# Designing a minibinder against a DUF3347 domain-containing protein

The site on this DUF3347 domain-containing protein poses a mixed chemical problem. Nonpolar side chains lie among glutamates, amides and exposed loop backbone, so a binder must cover greasy surface while accommodating polar neighbors. All structures here are computed models, and all binding outcomes are predicted from them rather than measured.

Target sequence: MKTFIHRTFVYGCAFALGTLGLVACGPDKDPKMEEAGKIHLASMEIEEALHEQIEGIDSLKVVLNDKKKSLTDAAAIASIDSTVAQLDAVAKSFEEWEENLVEVPGLPHEHHHHEGEEHHDHKPAPEVSGEQMIEIQKEIKANIEKIKADLESVQEKVKKVL

Starting binder, 70 residues: GPPPPTPEELALIERLRRRLAEEEGIDAEVDFPDSAALDVVRRNAGRGSGLNFRQLLIIARAHRKELAAQ

In silico complex, binder last:
């Protein structure tokens, strides 16, 4: 009698504590998947802020290579070449980042526009848990944050060599 | 039990595990066993998934981190 009542009471308390988290997040949504979605949106905000700067890289490389034509000092030439290589690396990293995004269920899809191409932006989300999606989106965000830092670093280098 | 891996699944599993070992500095036989790698591949690398290798690697890394937290 005591053992049965004691076991039933313990299970009831544990169940009640577990259900509090579920009630706070609503019955039709995974709260961890919603957290992952917020991280995804933060990454896309950073991408949006960087997009114009990344598009400007090609024009900046033209200016740098033109300046190099007037230089005879080997160290100055090497500094320009290094700066152009770093600009190329940042642009490539940004393109790869955009190609390697992982979709979160229930979020609007971003459109990638290519001249004369079909729109294939609506890929299905991977079959992962909300906890796994949080880790996925944290990695994606850390990667765009690194791209932002690398862009800022090379932009400072450009100022020094122009 | 689940069917044995195909040659394509084995090649992809090996590629994922090698890349994780190189990038994370882990012992893939201990920290990312074949069963976990197969689970990632079977859930996410089927025909029509559209996921590239880098996307699969990101997913695999998340799976490994979840295992390590257990």
């Amino acid at each position: 009698m005591k053992t049965f009542i004691h076991r039933t009471f313990v299970y009831g308390c544990a169940f009640a504590l577990g259900t509090l988290g579920l009630v706070a997040c609503g019955p039709d949504k995974d709260p961890k998947m919603e957290e992952a979605g917020k991280i995804h949106l933060a990454s896309m905000e950073i991408e949006e802020a960087l997009h114009e700067q990344i598009e400007g890289i090609d024009s900046l490389k033209v200016v740098l290579n033109d300046k190099k034509k007037s230089l005879t000092d080997a160290a100055a030439i090497a500094s320009i070449d290094s700066t152009v290589a770093q600009l190329d690396a940042v642009a490539k990293s940004f393109e790869e980042w955009e190609e390697n995004l992982v979709e979160v269920p229930g979020l609007p899809h971003e459109h990638h526009h290519h001249e004369g191409e079909e729109h294939h932006d609506h890929k299905p989300a991977p079959e992962v848990s909300g906890e796994q999606m949080i880790e996925i989106q944290k990695e994606i965000k850390a990667n765009i944050e690194k791209i932002k830092a690398d862009l800022e670093s090379v932009q400072e280098k450009v100022k020094k060599v122009l | 039990g689940p069917p044995p891996p195909t040659p394509e699944e084995l090649a992809l599993i090996e590629r994922l595990r090698r890349r994780l070992a190189e990038e994370e500095g882990i012992d893939a036989e201990v920290d990312f066993p074949d069963s976990a790698a197969l689970d990632v591949v079977r859930r996410n690398a089927g025909r029509g998934s559209g996921l590239n290798f880098r996307q699969l690697l990101i997913i695999a890394r998340a799976h490994r981190k979840e295992l390590a937290a257990q």

Binder helix 3 lies against target N100, Q132, I136 and E139, while helix 2 and the following loop meet the target loop around K123 and E127. Each variant is made from, and compared with, the working design, meaning the best so far.

## The binder loop and helix 3

The bottom line on G50N is essentially unchanged predicted binding. In the binder loop, G50 makes a backbone hydrogen bond to target K123, whereas N50 rests against that lysine. The exchange appears even, and glycine stays.

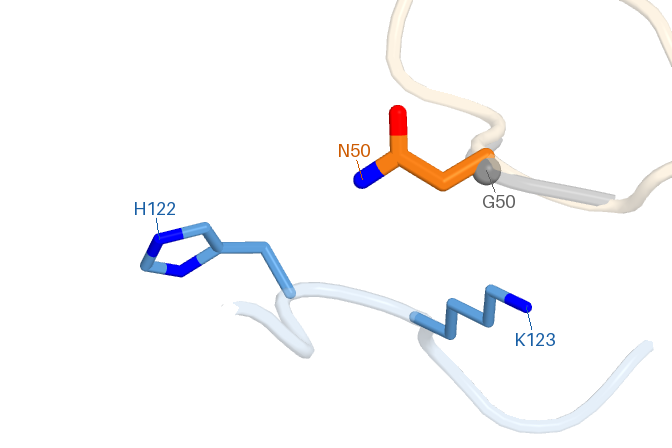
G50N is shown with the old residue in gray, the new one in orange, and target H122 and K123 in blue. Only one of the repeated predictions is pictured each time, with dashes for its possible hydrogen bonds; only those that persist from model to model count as bonds in the text.

Relative to the working design, L51F, I58H, A62L and K65R are predicted to strongly disfavor complex formation. Binder L51 and K65 only graze the target, but I58 and A62 both lie against target I136. The variant has no reliable docked structure; added polarity at 58 or bulk at 62 may spoil this nonpolar contact.

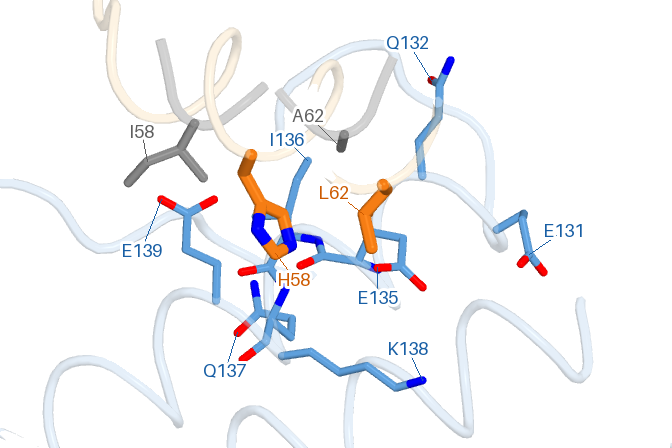
I58H and A62L are overlaid near target Q132, I136 and E139.

The predicted effect of I59F with A62Y is a large reduction in binding. Binder I59 ordinarily meets target P126 and I136, and A62 meets Q132 and I136. Two aromatic rings may overcrowd this face of helix 3, although the model cannot place the variant with confidence.

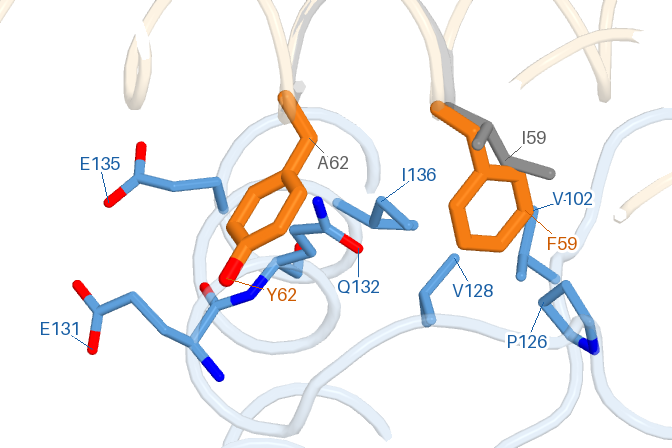
I59F and A62Y are overlaid near target P126, Q132 and I136.

According to the prediction, I58M makes the binder far better at holding the target. Isoleucine contacts target I136 and E139; methionine keeps E139 and trades I136 for N100 and I140. Binder I59 also gains contact with target V128. The longer, unbranched side chain probably reaches surface that isoleucine cannot, and M58 enters the working design.

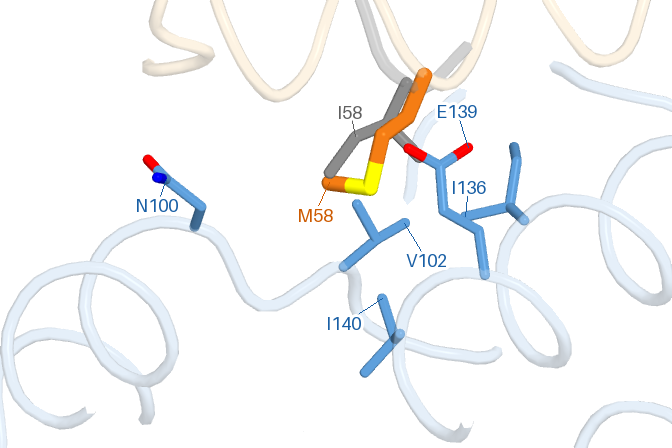
I58M is shown with target N100, I136, E139 and I140.

## Helix 2 and the polar borders of helix 3

For D34E, D39E, R54E and H63Y together, the bottom line is improved predicted binding. Binder positions 34 and 39 make no lasting target contact, position 54 still lies against target N100, and position 63 still only brushes target Q132. Binder E66 loses a hydrogen bond to target S129. These contacts do not explain the gain, and all four edits carry forward as a group.

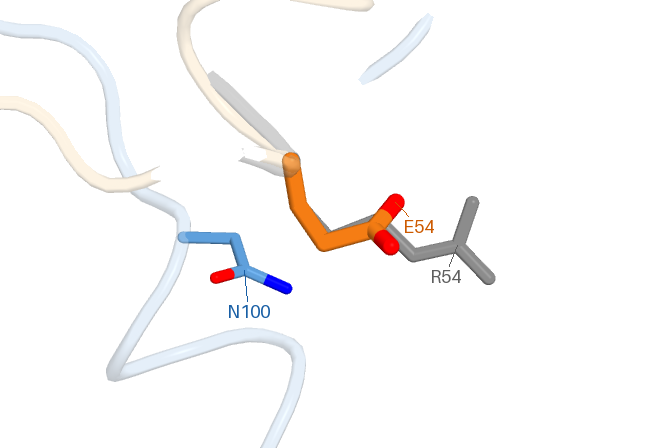
R54E is overlaid beside target N100.

Compared with the working design, R43Y with A62K seems in the model to strongly disfavor association. Binder R43 previously only skims target E127, while A62 sits against target Q132 and I136. No dependable pose emerges, but a long, charged lysine plausibly fits poorly in the space that alanine occupies.

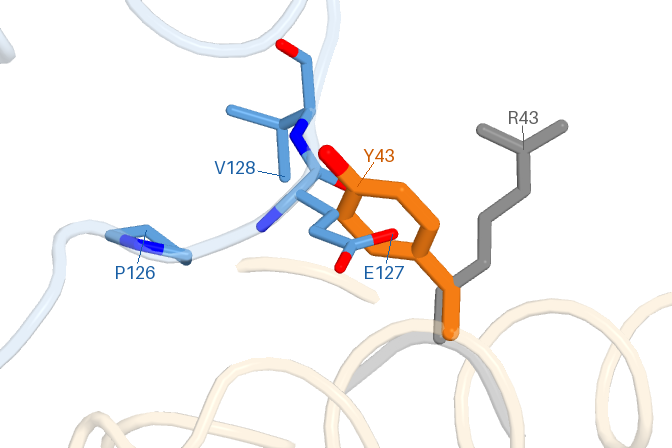
R43Y is overlaid near target P126, E127 and V128.

The computed effect of E24H, N52Q, Q55F and M58I is a large loss of binding, with no well-defined complex. Binder E24 has no regular target partner, but N52 hydrogen-bonds to target N100 and the E99 backbone, and Q55 to the target L101 backbone. A phenylalanine side chain cannot make that last bond, and M58I reverses a favorable edit, so several causes are plausible.

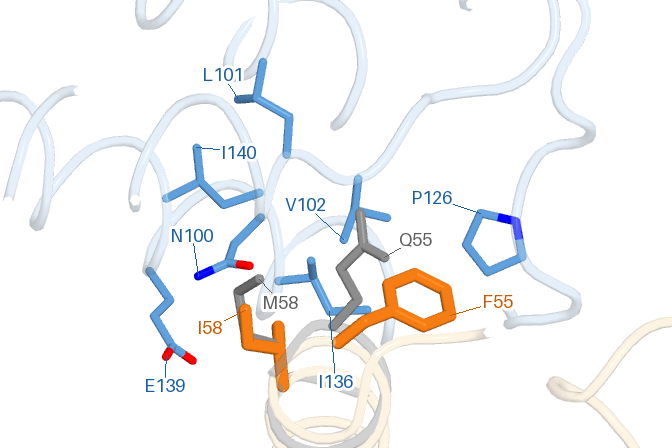
M58I and Q55F are overlaid near target N100, L101, V102 and I140.

E24D with N44Q is predicted to make the binder better at holding the target. Binder position 24 remains without stable contact, and Q44 preserves the hydrogen bond from helix 2 to the target E127 backbone. Nearby, binder R43 gains contact with E127, R47 bonds to the target A125 backbone, and the G50 backbone bonds to target K123. The longer amide may let this edge settle more favorably, though neither edit is tested alone. Both are kept.

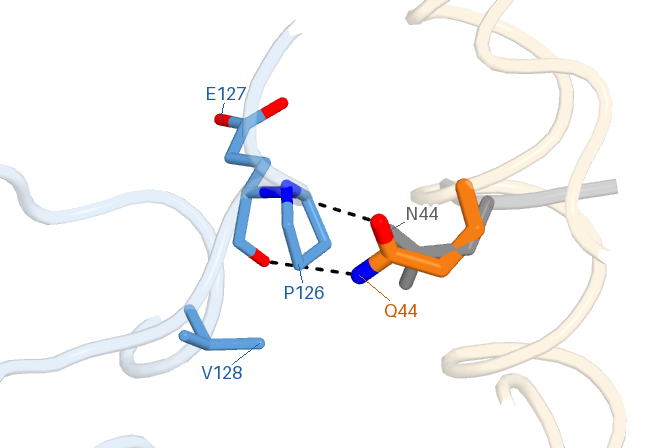
N44Q is overlaid beside target P126, E127 and V128.

## Contacts with the target loops

The net result of Q55D is much poorer predicted binding. Binder Q55 lies against target N100 and V102 and hydrogen-bonds to the L101 backbone. The shorter aspartate, whose charged side chain cannot donate a hydrogen bond, instead forms a salt bridge with target K123. The binder shifts, losing its bonds from G50 to target K123 and from N52 to target E99. The new charge pair apparently cannot replace this network.

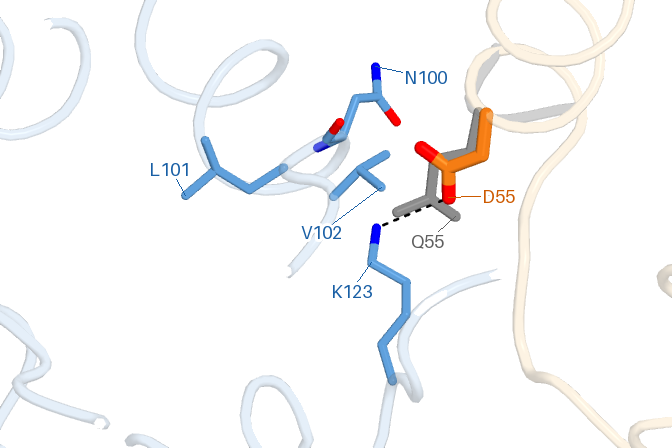
Q55D is overlaid among target N100, L101, V102 and K123.

Relative to the working design, E39F with Q44F is expected to disfavor complex formation greatly. Binder E39 has no persistent contact, whereas Q44 bonds to the target E127 backbone. Removing that amide is a reasonable explanation, but the variant's placement is uncertain and E39F may contribute.

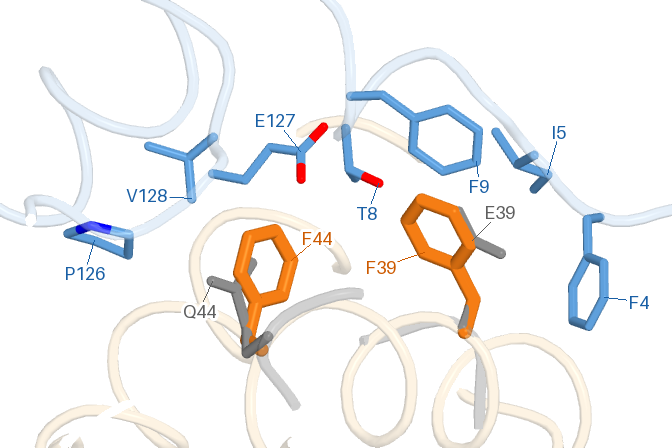
Q44F and E39F are overlaid with target F4, F9 and E127 in view.

The modeled effect of I59F alone is a reduction in binding. The ring retains isoleucine's contacts with target P126, V128 and I136 and adds V102, yet binder G50 loses its hydrogen bond to target K123. Extra bulk may disturb the neighboring loop at a cost that outweighs the added contact.

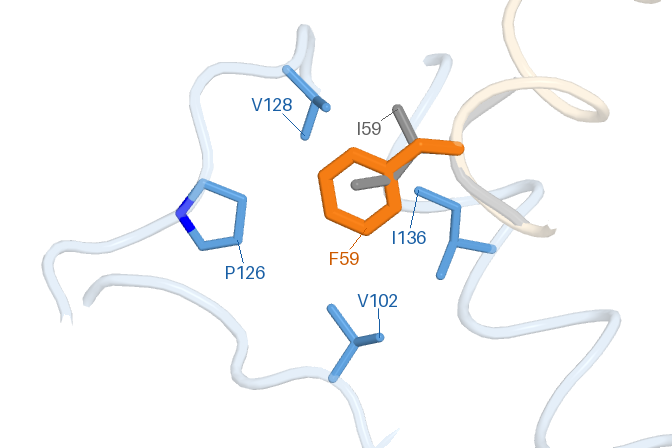
I59F is shown with target V102, P126, V128 and I136.

According to the prediction, S49A leaves the binder about as good at holding the target. This loop serine lightly touches target K123 and P124, and alanine grazes only P124. Binder Q44 gains packing against target E127 while G50 loses its bond to target K123, changes that may offset each other. S49 stays.

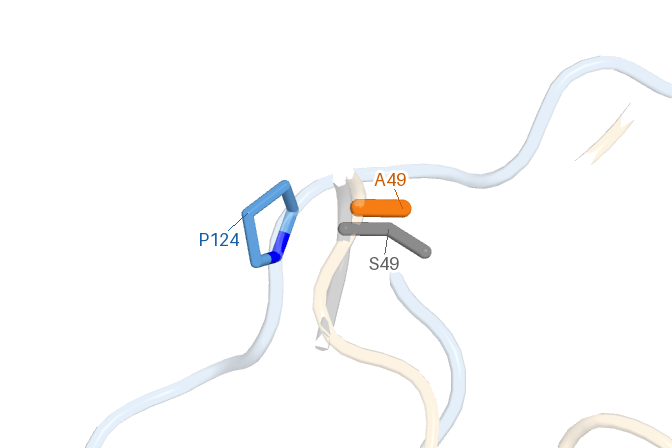
S49A is shown beside target P124.

The bottom line on R47Q, E54F, I59W and Y63Q is far poorer predicted binding, without a trustworthy pose. In the working design, binder R47 engages target A125 and E127, E54 meets N100, and Y63 brushes Q132. Tryptophan may be too large for the space that I59 fills between target P126, V128 and I136, although its role is not isolated.

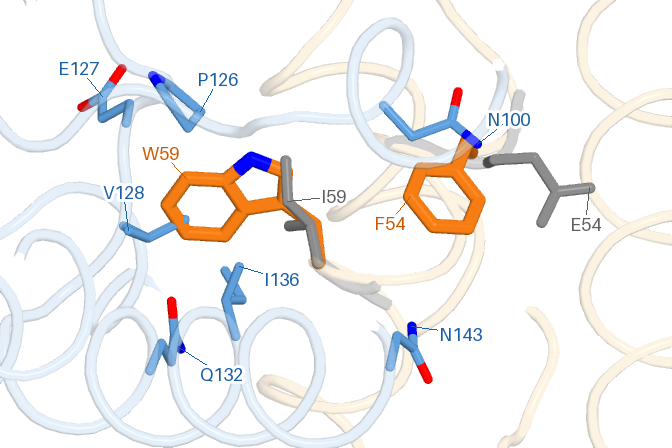
I59W and E54F are overlaid near target N100, P126, V128 and I136.

## The acidic and amide-rich rim

Against the working design, R43E, Q55D, I59M and R61I appear in the model to strongly disfavor binding, and no convincing complex results. R43E puts a negative charge near target E127, R61I removes a salt bridge to target E139, and I59M reshapes a nonpolar contact. Q55D is highly unfavorable alone, so the other edits cannot be judged separately.

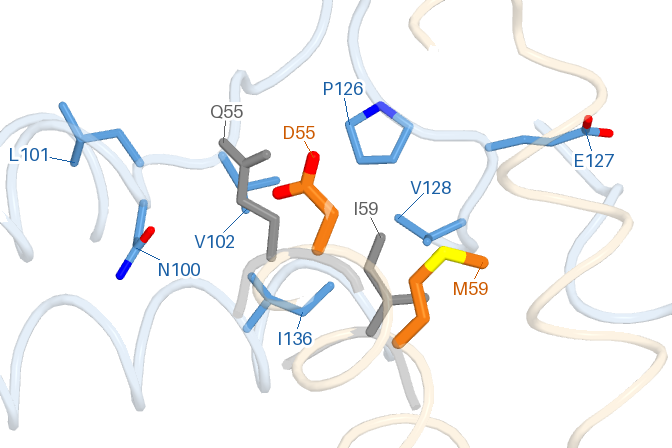
Q55D and I59M are overlaid near target L101, V102, P126 and I136.

The predicted effect of E39Q, N52F, I59T and L67H is a steep drop in binding. Binder E39 and L67 lack consistent target contacts. N52F removes the amide that bonds to target E99 and N100, and I59T brings a smaller, polar side chain to nonpolar target surface. Either could matter, but the bound arrangement is unresolved.

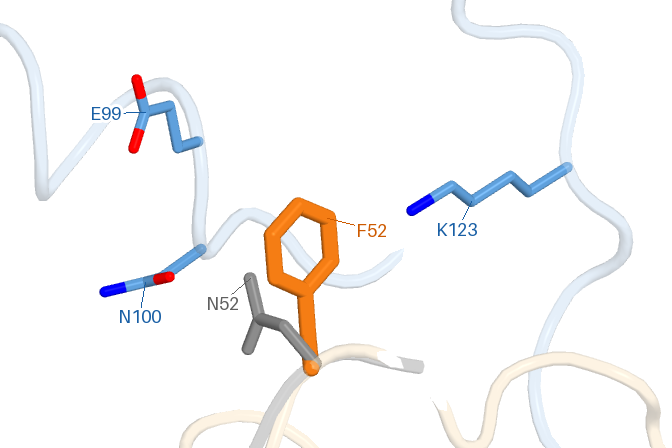
N52F is overlaid near target E99, N100 and K123.

According to the model, E39F with E66A makes the binder much worse at holding the target. Binder position 39 has no steady partner before or after. At 66, alanine removes a like charge near target E131 but gives up the hydrogen bond and most of the packing with target Q132. Binder R43 gains a salt bridge to target E127, and S49 bonds to the backbone of target P124 and A125. Losing the Q132 contact may outweigh these gains, though E39F cannot be excluded.

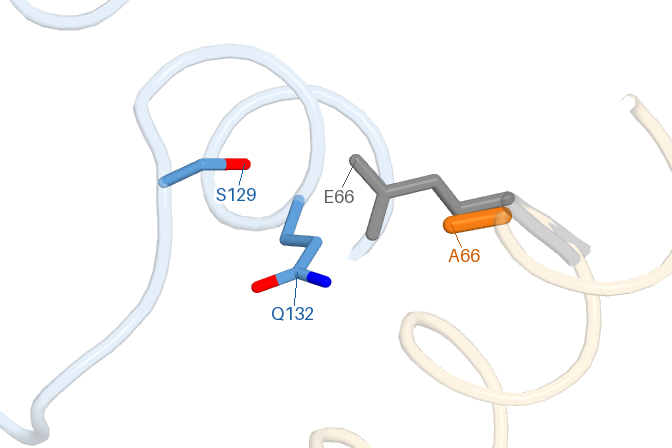
E66A is shown with target S129 and Q132.

## The whole interface

The best design carries E24D, D34E, D39E, N44Q, R54E, I58M and H63Y. It is predicted to bind far better than the starting binder, with a confidently modeled interface.

Final sequence: GPPPPTPEELALIERLRRRLAEEDGIDAEVDFPESAALEVVRRQAGRGSGLNFEQLLMIARAYRKELAAQ

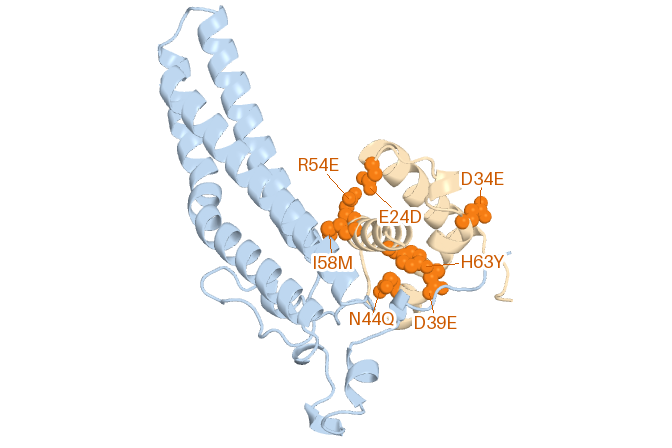
The final complex shows the target in pale blue, the binder in pale orange, and side chains that differ from the start as orange spheres.

The predictions favor a closely fitted nonpolar face on binder helix 3. Flexible M58, the only edit to improve predicted binding on its own, reaches target N100, E139 and I140. Binder I59 suits target P126, V128 and I136 better than phenylalanine does. A small residue seems preferable at binder position 62, although larger ones appear only alongside other edits.

Around this face, the predictions favor hydrogen bonds to the target backbone: from the binder amides Q55 to L101, N52 to E99 and Q44 to E127, and from binder R47 to A125. The evidence is most direct for Q55. Binder R61 and K65 pair with target E139 and E135, while binder E66 bonds to target Q132. The models argue against aspartate at binder position 55, aromatic bulk at 59 and, more tentatively, replacing the surrounding hydrogen-bonding side chains with nonpolar ones.